Mutating an antibody Fv against ribosomal protein uL24

The starting design was an Fv modelled against large ribosomal subunit protein uL24 from Candidatus Paceibacterota, gripping a basic, strand-rich surface mostly through its heavy chain.

Target: MKLQVGDKVLVTTGKDHGKRGEVIRVLPEKNAVIVKDMNMYSRHIKPYGGQAGDIKRQERPLGMGKVAIINDKGQPDRVGYKLNKDGSKTRIYRKTGAVISSKTKKEMKSTKKESKK

Starting Fv: VH: QVQLVQSGAEVKKPGSSVKVSCKASGGDLLDFDISWVRQAPGQGLEWMGWIDPLHRQANYAQKFQGRVIITADESSNTAYMELNSLKSEDTAVYYCAKVGNFGPDPDEYSGHDPFEIWGQGTMVTVSS VL: DIVLTQTPLSLPVSLGDQASISCRSSQSLLDSKGNTYLHWYLQKPGQSPKLLIYKVSNRASGVPDRFSGSGSGTDFTLKISRVEAEDLGVYFCSQDLRSSPTTFGAGTKLELK

Backbone model:
């Protein structure tokens, strides 16, 4: 998958067209991603096993063709690759050539949380 | 066309556990919900529980709460139902079924569809 | 929970007969949007159940037009205009109302005289 958890994306079609969000889940077999607070639908959960019924707002998958990564200049872009000397690949923004950070929001916050244990 | 293929028949002793698999083919398990229904010999149908594989949420009938665990593995396109602390009364054919096609209701995306496609059933016999 | 009462429990027929099966619900299956959540399944001998009719009167894919469903509120009927050998088995009604757990009728066995 070109996109990873933590990538910032622009929704390019559908009911959330023009909105920006963060990828929270990648679905490789569907060629899709789940973007926080995007593509929200209501779901009725029936009362089962002593659990009261509920109505939940939940994200549904967005196909890769419905999102574009947002680059380091804040512009819609595409994922490219740079071949490293050891044979591994690094994701880059195609328009700017900058490396796409592999860190998530969790990793960027980890210095503060690591002091907790 | 979606098909559901279940694991084979099992013979179990009282107090043990059984785990029945339900593999989807012709479709992605993440696109629909799976319900589990059992039928004791010569008896009617009894709903056991339900899973939403996409959101990893499972719900169980009151009778089975605490004894049943329903899971899904998206990488193998397979749902599972595990029933613990087996009794002779648990002797039955266990079915998985595809649930949840979406209608065009703007207030609801899924949830009122019948059991559209059934697995072939798995006989579980609990005897000493 | 909503109780579904099927009658008769056993229905002996000859091939070519018309058959009629009743399902009565302990409460209305009509929702506020006008949908009625009553379904029918057929379980042939040695097979898993199969969806026959959904939402009272809609035939599932591949179901012959000799099957029809009708009814409203609490009273529902499944009819077979001309029974064929492949129609023998047990018929279950089921309800799927949003406010209630899914339940099934006890079944009606359609069998040869």
């Amino acid at each position: 998958m070109k996109l990873q958890v933590g990538d910032k994306v622009l929704v390019t079609t559908g009911k959330d067209h023009g909105k920006r969000g963060e990828v929270i889940r990648v679905l490789p077999e569907k060629n899709a991603v789940i973007v926080k607070d995007m593509n929200m639908y209501s779901r009725h959960i029936k009362p089962y096993g002593g659990q009261a019924g509920d109505i939940k707002r939940q994200e549904r998958p967005l196909g890769m063709g419905k999102v574009a990564i947002i680059n380091d200049k804040g512009q819609p872009d595409r994922v490219g690759y740079k071949l490293n000397k050891d044979g591994s690949k690094t994701r880059i923004y195609r328009k700017t050539g900058a490396v796409i950070s592999s860190k998530t929001k969790k990793e960027m916050k980890s210095t503060k949380k690591e002091s907790k244990k | 066309q979606v098909q559901l293929v279940q694991s084979g028949a099992e013979v179990k002793k009282p107090g043990s556990s059984v785990k029945v698999s339900c593999k989807a083919s012709g479709g992605d398990l993440l696109d629909f919900d799976i319900s589990w229904v059992r039928q004791a010999p010569g008896q009617g149908l009894e709903w056991m529980g339900w899973i939403d594989p996409l959101h990893r949420q499972a719900n169980y009938a009151q009778k089975f709460q605490g004894r049943v665990i329903i899971t899904a593995d998206e990488s193998s396109n397979t749902a599972y139902m595990e029933l613990n602390s087996l009794k002779s009364e648990d002797t039955a054919v266990y079915y998985c079924a595809k649930v949840g096609n979406f209608g065009p209701d703007p207030d609801e995306y899924s949830g009122h569809d019948p059991f559209e496609i059934w697995g072939q059933g798995t006989m579980v016999t609990v005897s000493s | 929970d909503i109780v579904l009462t099927q009658t008769p429990l056993s229905l002996p027929v000859s091939l070519g007969d018309q058959a009629s099966i009743s399902c009565r619900s302990s409460q209305s299956l009509l929702d506020s949007k006008g949908n009625t959540y009553l379904h029918w399944y057929l379980q042939k001998p040695g097979q898993s159940p199969k969806l026959l009719i959904y939402k009272v009167s809609n035939r599932a894919s591949g179901v012959p037009d000799r099957f029809s469903g009708s009814g409203s509120g609490t009273d529902f009927t499944l009819k077979i205009s001309r029974v064929e050998a492949e129609d023998l088995g047990v018929y279950f009604c089921s309800q799927d109302l949003r406010s209630s757990p899914t339940t099934f009728g006890a079944g009606t066995k359609l069998e040869l005289k």

All structures and binding outcomes here were computed, and none was measured. Numbering is sequential along each chain. Antibody residues are marked VH or VL, and unmarked residues are the target's.

VH D33 and VH D52 formed salt bridges with R43, while VH W50 covered R43 and I45. CDR-H3 lay along Y41 to H44, CDR-L3 met K46, and CDR-H1 reached the helical K30. Each mutant was compared with the parent, meaning the best design so far.

VH Y109P + VH S110G + VL P101I was predicted to be severely damaging, and could not be placed reliably. VH Y109 had rested against Y41 and R60 and paired its backbone with S42, while VH S110 had hydrogen-bonded to R43. Proline lacks a backbone NH and glycine lacks a hydroxyl, so either could have undermined this edge.

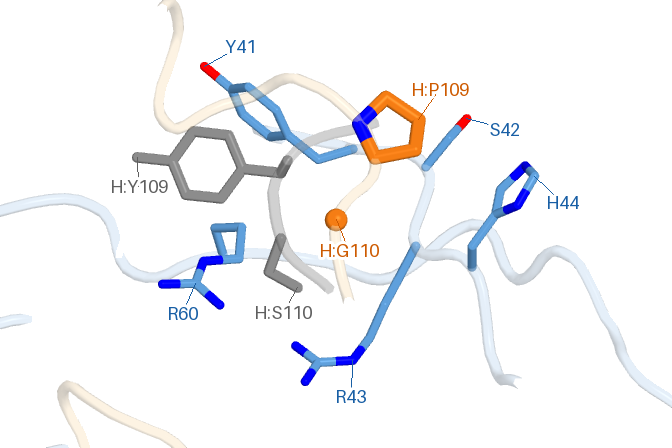
VH Y109P + VH S110G overlaid on the parent's pose near Y41, S42, R43 and R60, with old side chains gray, new ones orange and target residues blue. Dashes in these pictures mark polar contacts in a single prediction; the description keeps to bonds found in a majority of the models.

For VH G111N + VL R98G the predicted effect was negative, again without a trustworthy pose. Glycine removed the side chain with which VL R98 had leaned on H44, though that alone did not establish the cause.

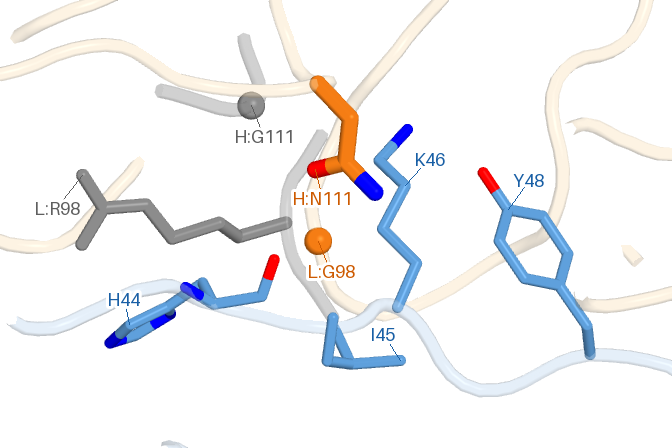
VL R98G + VH G111N overlaid on the parent's pose near H44 and K46.

VH N59Y + VH D107N + VH G111N was expected to be a stronger binder and became the parent. VH N59 had packed only against Y48, whereas the larger tyrosine also covered I45 and hydrogen-bonded to K56, a plausible fit for its ring and hydroxyl. VH N107 gained backbone pairing with S42, VH N111 made no lasting contact, and VH E108 left H44.

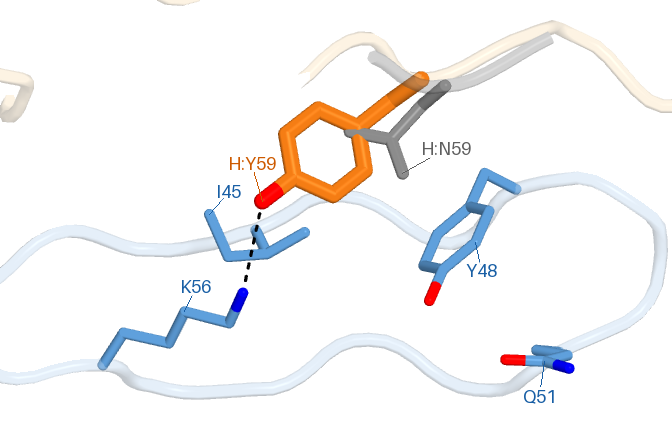
VH N59Y with I45, Y48 and K56.

VH Y109I + VL R98G was predicted to be advantageous and was carried forward. VH I109 traded the ring's contacts with Y41 and R60 for packing on R43 and backbone bonds to S42 and H44, perhaps helped by isoleucine's preference for strands. VL G98 gave up H44, and VH N111 settled against H44 and K46, although CDR-L3 lost three backbone bonds to K46. Both mutations of the earlier VH G111N + VL R98G mutant were now present, so context evidently mattered.

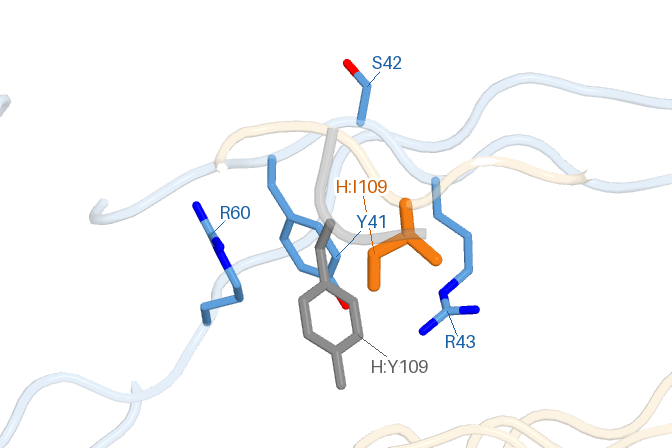
VH Y109I with Y41, S42, R43 and R60.

The predicted effect of VH D28E + VH L29F + VH P106D was strongly negative. VH E28 kept the salt bridge to K30, the other two positions stayed off the target, and VH D31 switched from K30 to R60. These modest changes did not explain the drop.

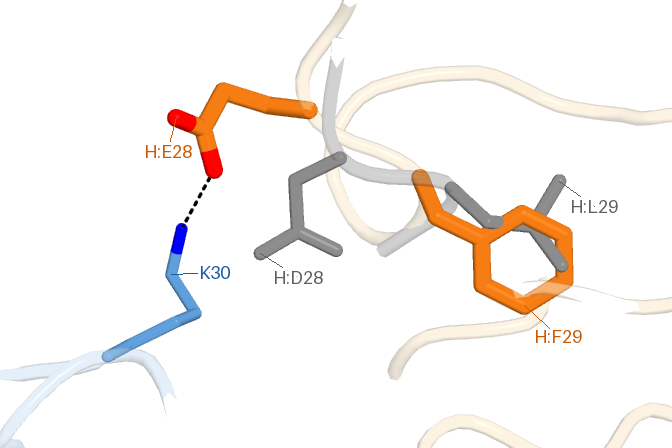
VH D28E + VH L29F beside K30.

VH D52M + VH N111Y + VL T102W was expected to be a weaker binder, and its pose shifted. Methionine packed on R43 and I45 but could not replace the salt bridge. VH Y111 left H44 and K46, and VL W102 exchanged a hydrogen bond to K46 for packing. Added bulk apparently did not compensate for lost polar contacts.

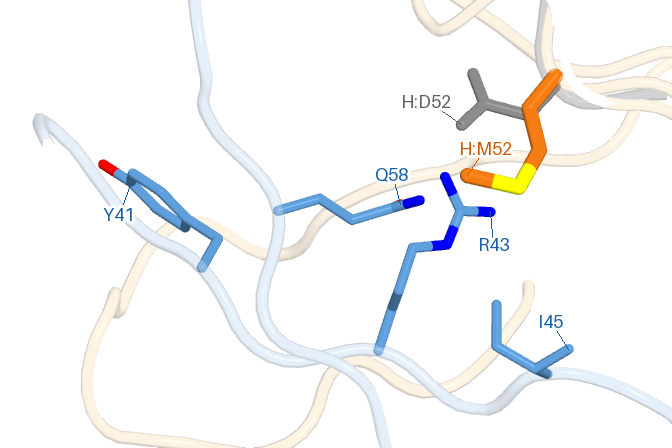
VH D52M with R43 and I45.

With VH L29F + VH G103Q + VH P106D the predicted effect was positive, giving a new parent. None of these positions had held the target before, and afterwards VH Q103 and VH D106 only grazed Y41, so loop shape may have been responsible. Two mutations were shared with the VH D28E mutant, suggesting that VH D28E hurt, VH G103Q helped, or both.

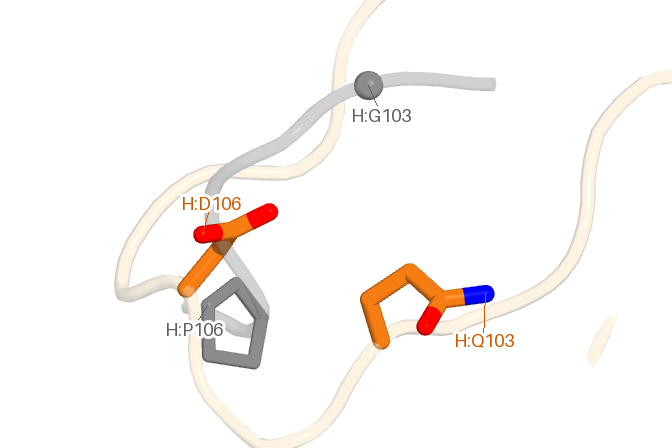
VH P106D + VH G103Q, with no target residue close enough to draw.

VH F102E + VL G98P + VL S99G was predicted to be highly damaging. The VH F102 ring had lain against Y41 and R60, and glutamate held neither, despite its complementary charge to arginine. VL P98 reached H44, while VH N111 lost its packing there and VH I109 its backbone bond.

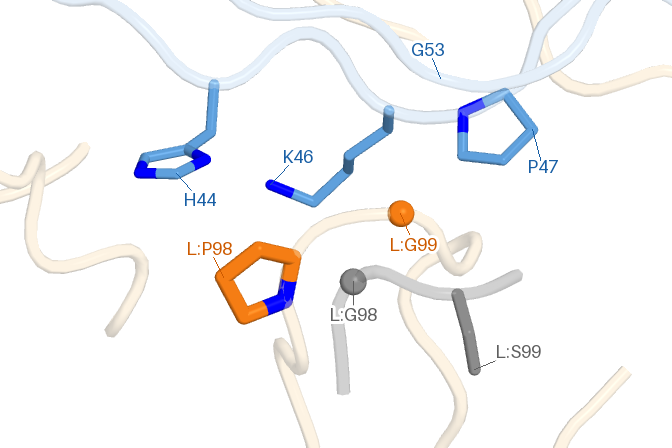
VL G98P + VL S99G near H44, K46 and P47.

A much weaker binder was expected from VH D52E + VH Y59G + VH F102I. Glutamate kept the charge but lost the R43 salt bridge, suggesting that length mattered. Glycine surrendered I45 and K56 and merely brushed Y48, and isoleucine lost Y41 and R60.

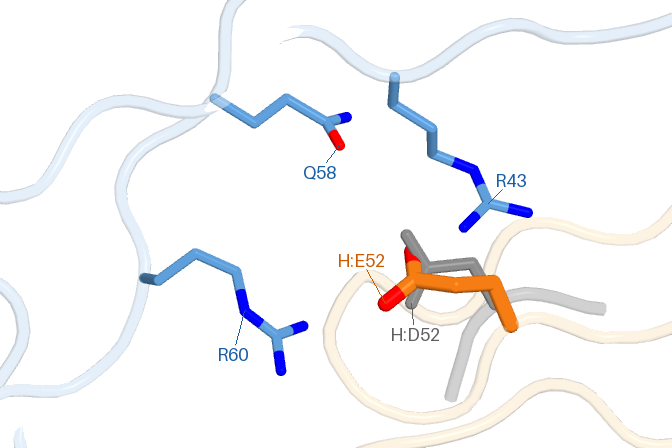
VH D52E with R43, Q58 and R60.

VH L54M + VH D106F + VL T102V had a strongly negative predicted effect, leaving no dependable pose. VH L54 had fitted against R60 and P61 with its backbone bonded to R25, and a more flexible methionine may have fitted less well. Valine also lacked the hydroxyl with which VL T102 had bonded to K46.

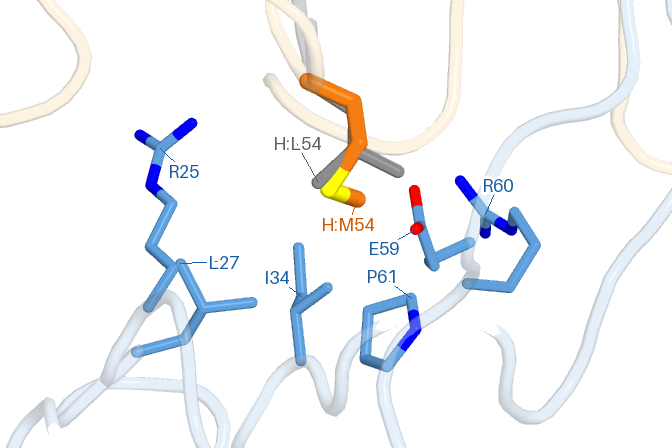
VH L54M with R25, R60 and P61.

VH L30V + VL S99T was predicted to be damaging. Valine still touched K30, but the backbone bond to R60 disappeared, possibly because branching near the backbone altered the loop. VL T99, like the serine, only skimmed P47.

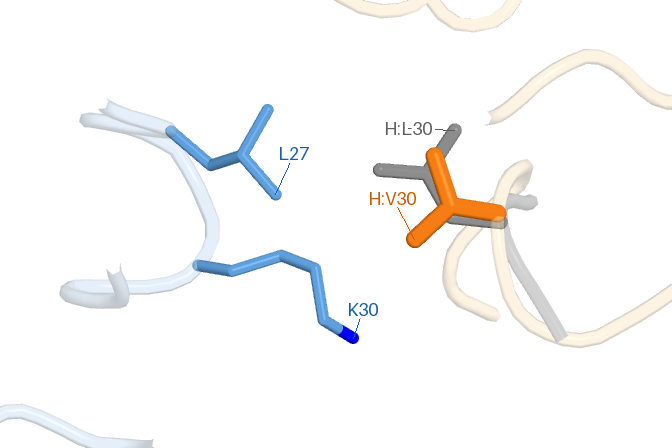
VH L30V with L27 and K30.

VH D52A + VH F102L + VH I109W was expected to bind far more weakly. VH L102 and VH W109 preserved their predecessors' contacts, but alanine lost the R43 salt bridge and VH W50 came off R43 too. That made VH D52A the likeliest cause, although it was never tested alone.

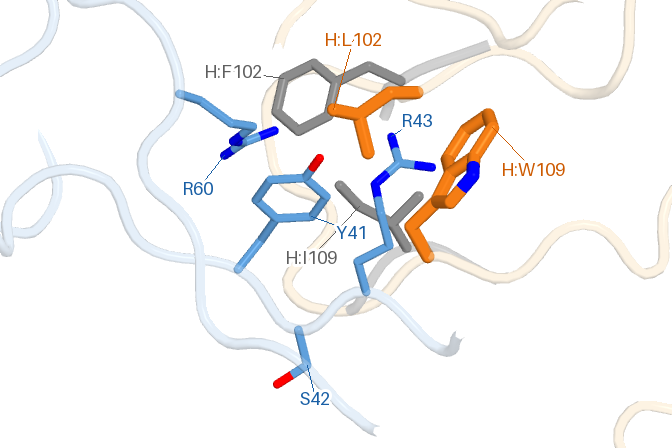
VH I109W + VH F102L with Y41, S42, R43 and R60.

The predicted effect of VH I109L + VL S100K was negative. Leucine kept both backbone bonds and the R43 packing but lost Y41, which VH I109 touched in this parent. VL K100 added positive charge near K46, which may have been unwelcome, and VL D96 stopped packing there.

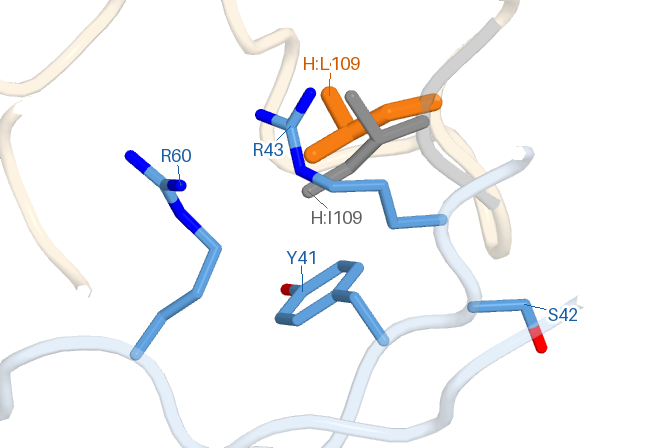
VH I109L with Y41, S42 and R43.

VH I109Y + VL G98H was predicted to be tolerated, with essentially no change, so the parent stayed. Tyrosine retained all the isoleucine's contacts and added a hydrogen bond to R60, while histidine stayed peripheral. Lost packing elsewhere, including VH N111 on H44, may have offset any gain.

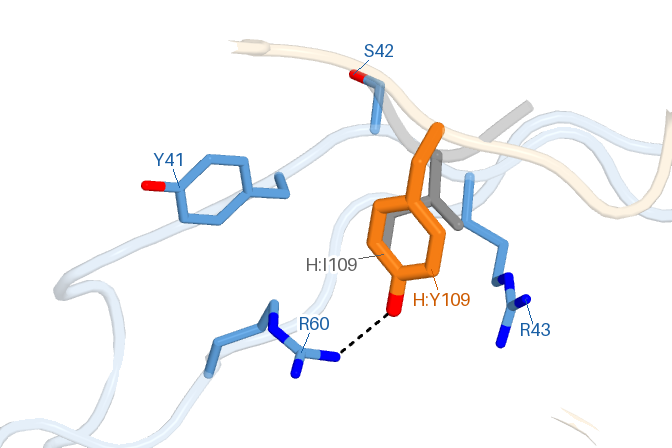
VH I109Y with Y41, S42, R43 and R60.

VH R56Y + VH F102Y + VL G98M was predicted to be very damaging. VH Y56 replaced a like-charge encounter with packing and a hydrogen bond to R25, which looked favorable. However, VH Y102 moved from Y41 to R43, and VL M98 took up H44 as VH N111 lost it, along with its backbone bond to K46.

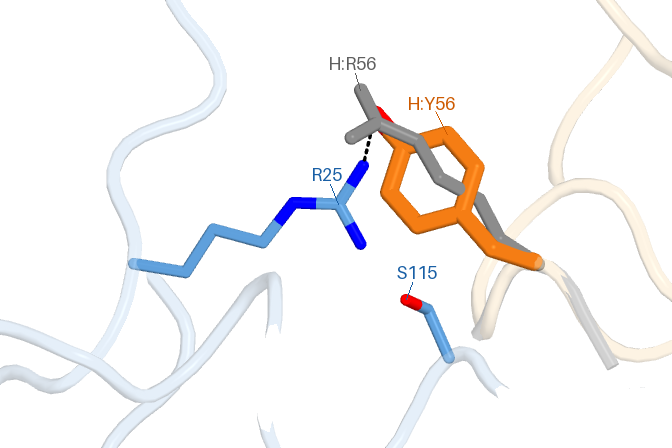
VH R56Y beside R25.

The best design carried VH L29F + VH N59Y + VH G103Q + VH P106D + VH D107N + VH Y109I + VH G111N + VL R98G. It was expected to be a much stronger binder than the start, with moderate confidence in the modelled interface.

Final Fv: VH: QVQLVQSGAEVKKPGSSVKVSCKASGGDFLDFDISWVRQAPGQGLEWMGWIDPLHRQAYYAQKFQGRVIITADESSNTAYMELNSLKSEDTAVYYCAKVGNFQPDDNEISNHDPFEIWGQGTMVTVSS VL: DIVLTQTPLSLPVSLGDQASISCRSSQSLLDSKGNTYLHWYLQKPGQSPKLLIYKVSNRASGVPDRFSGSGSGTDFTLKISRVEAEDLGVYFCSQDLGSSPTTFGAGTKLELK

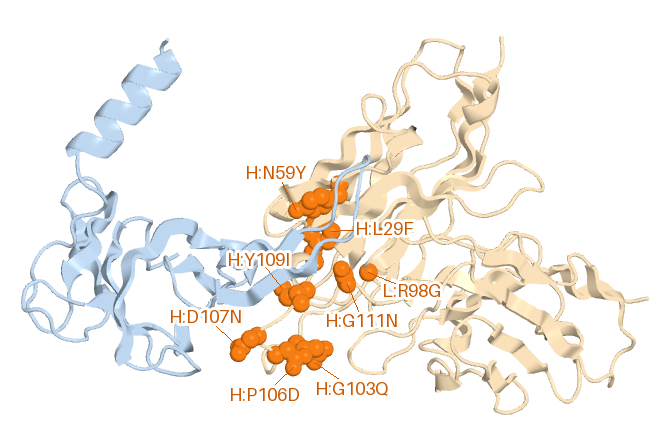
The final complex, with the target pale blue, the Fv pale orange and side chains differing from the start as orange spheres.

Since mutations always came in groups, individual preferences remain inferences. The predictions favored acidic partners for the target's basic residues: VH D33 and VH D52 at R43, VH D28 at K30, VH D31 at R60 and VL D96 at K46. They favored CDR-H3 backbone pairing with S42 and H44, with isoleucine or tyrosine at VH 109 covering Y41 and R43. Packing came from VH Y59 over I45 and Y48, VH F102 against Y41 and R60, and VH L54 against R60 and P61, while the small polar VH N111 and VL T102 suited K46.

The predictions argued against replacing VH D52, even with glutamate, replacing VH F102, putting proline at VH 109, or crowding VH N111 off H44 from VL 98.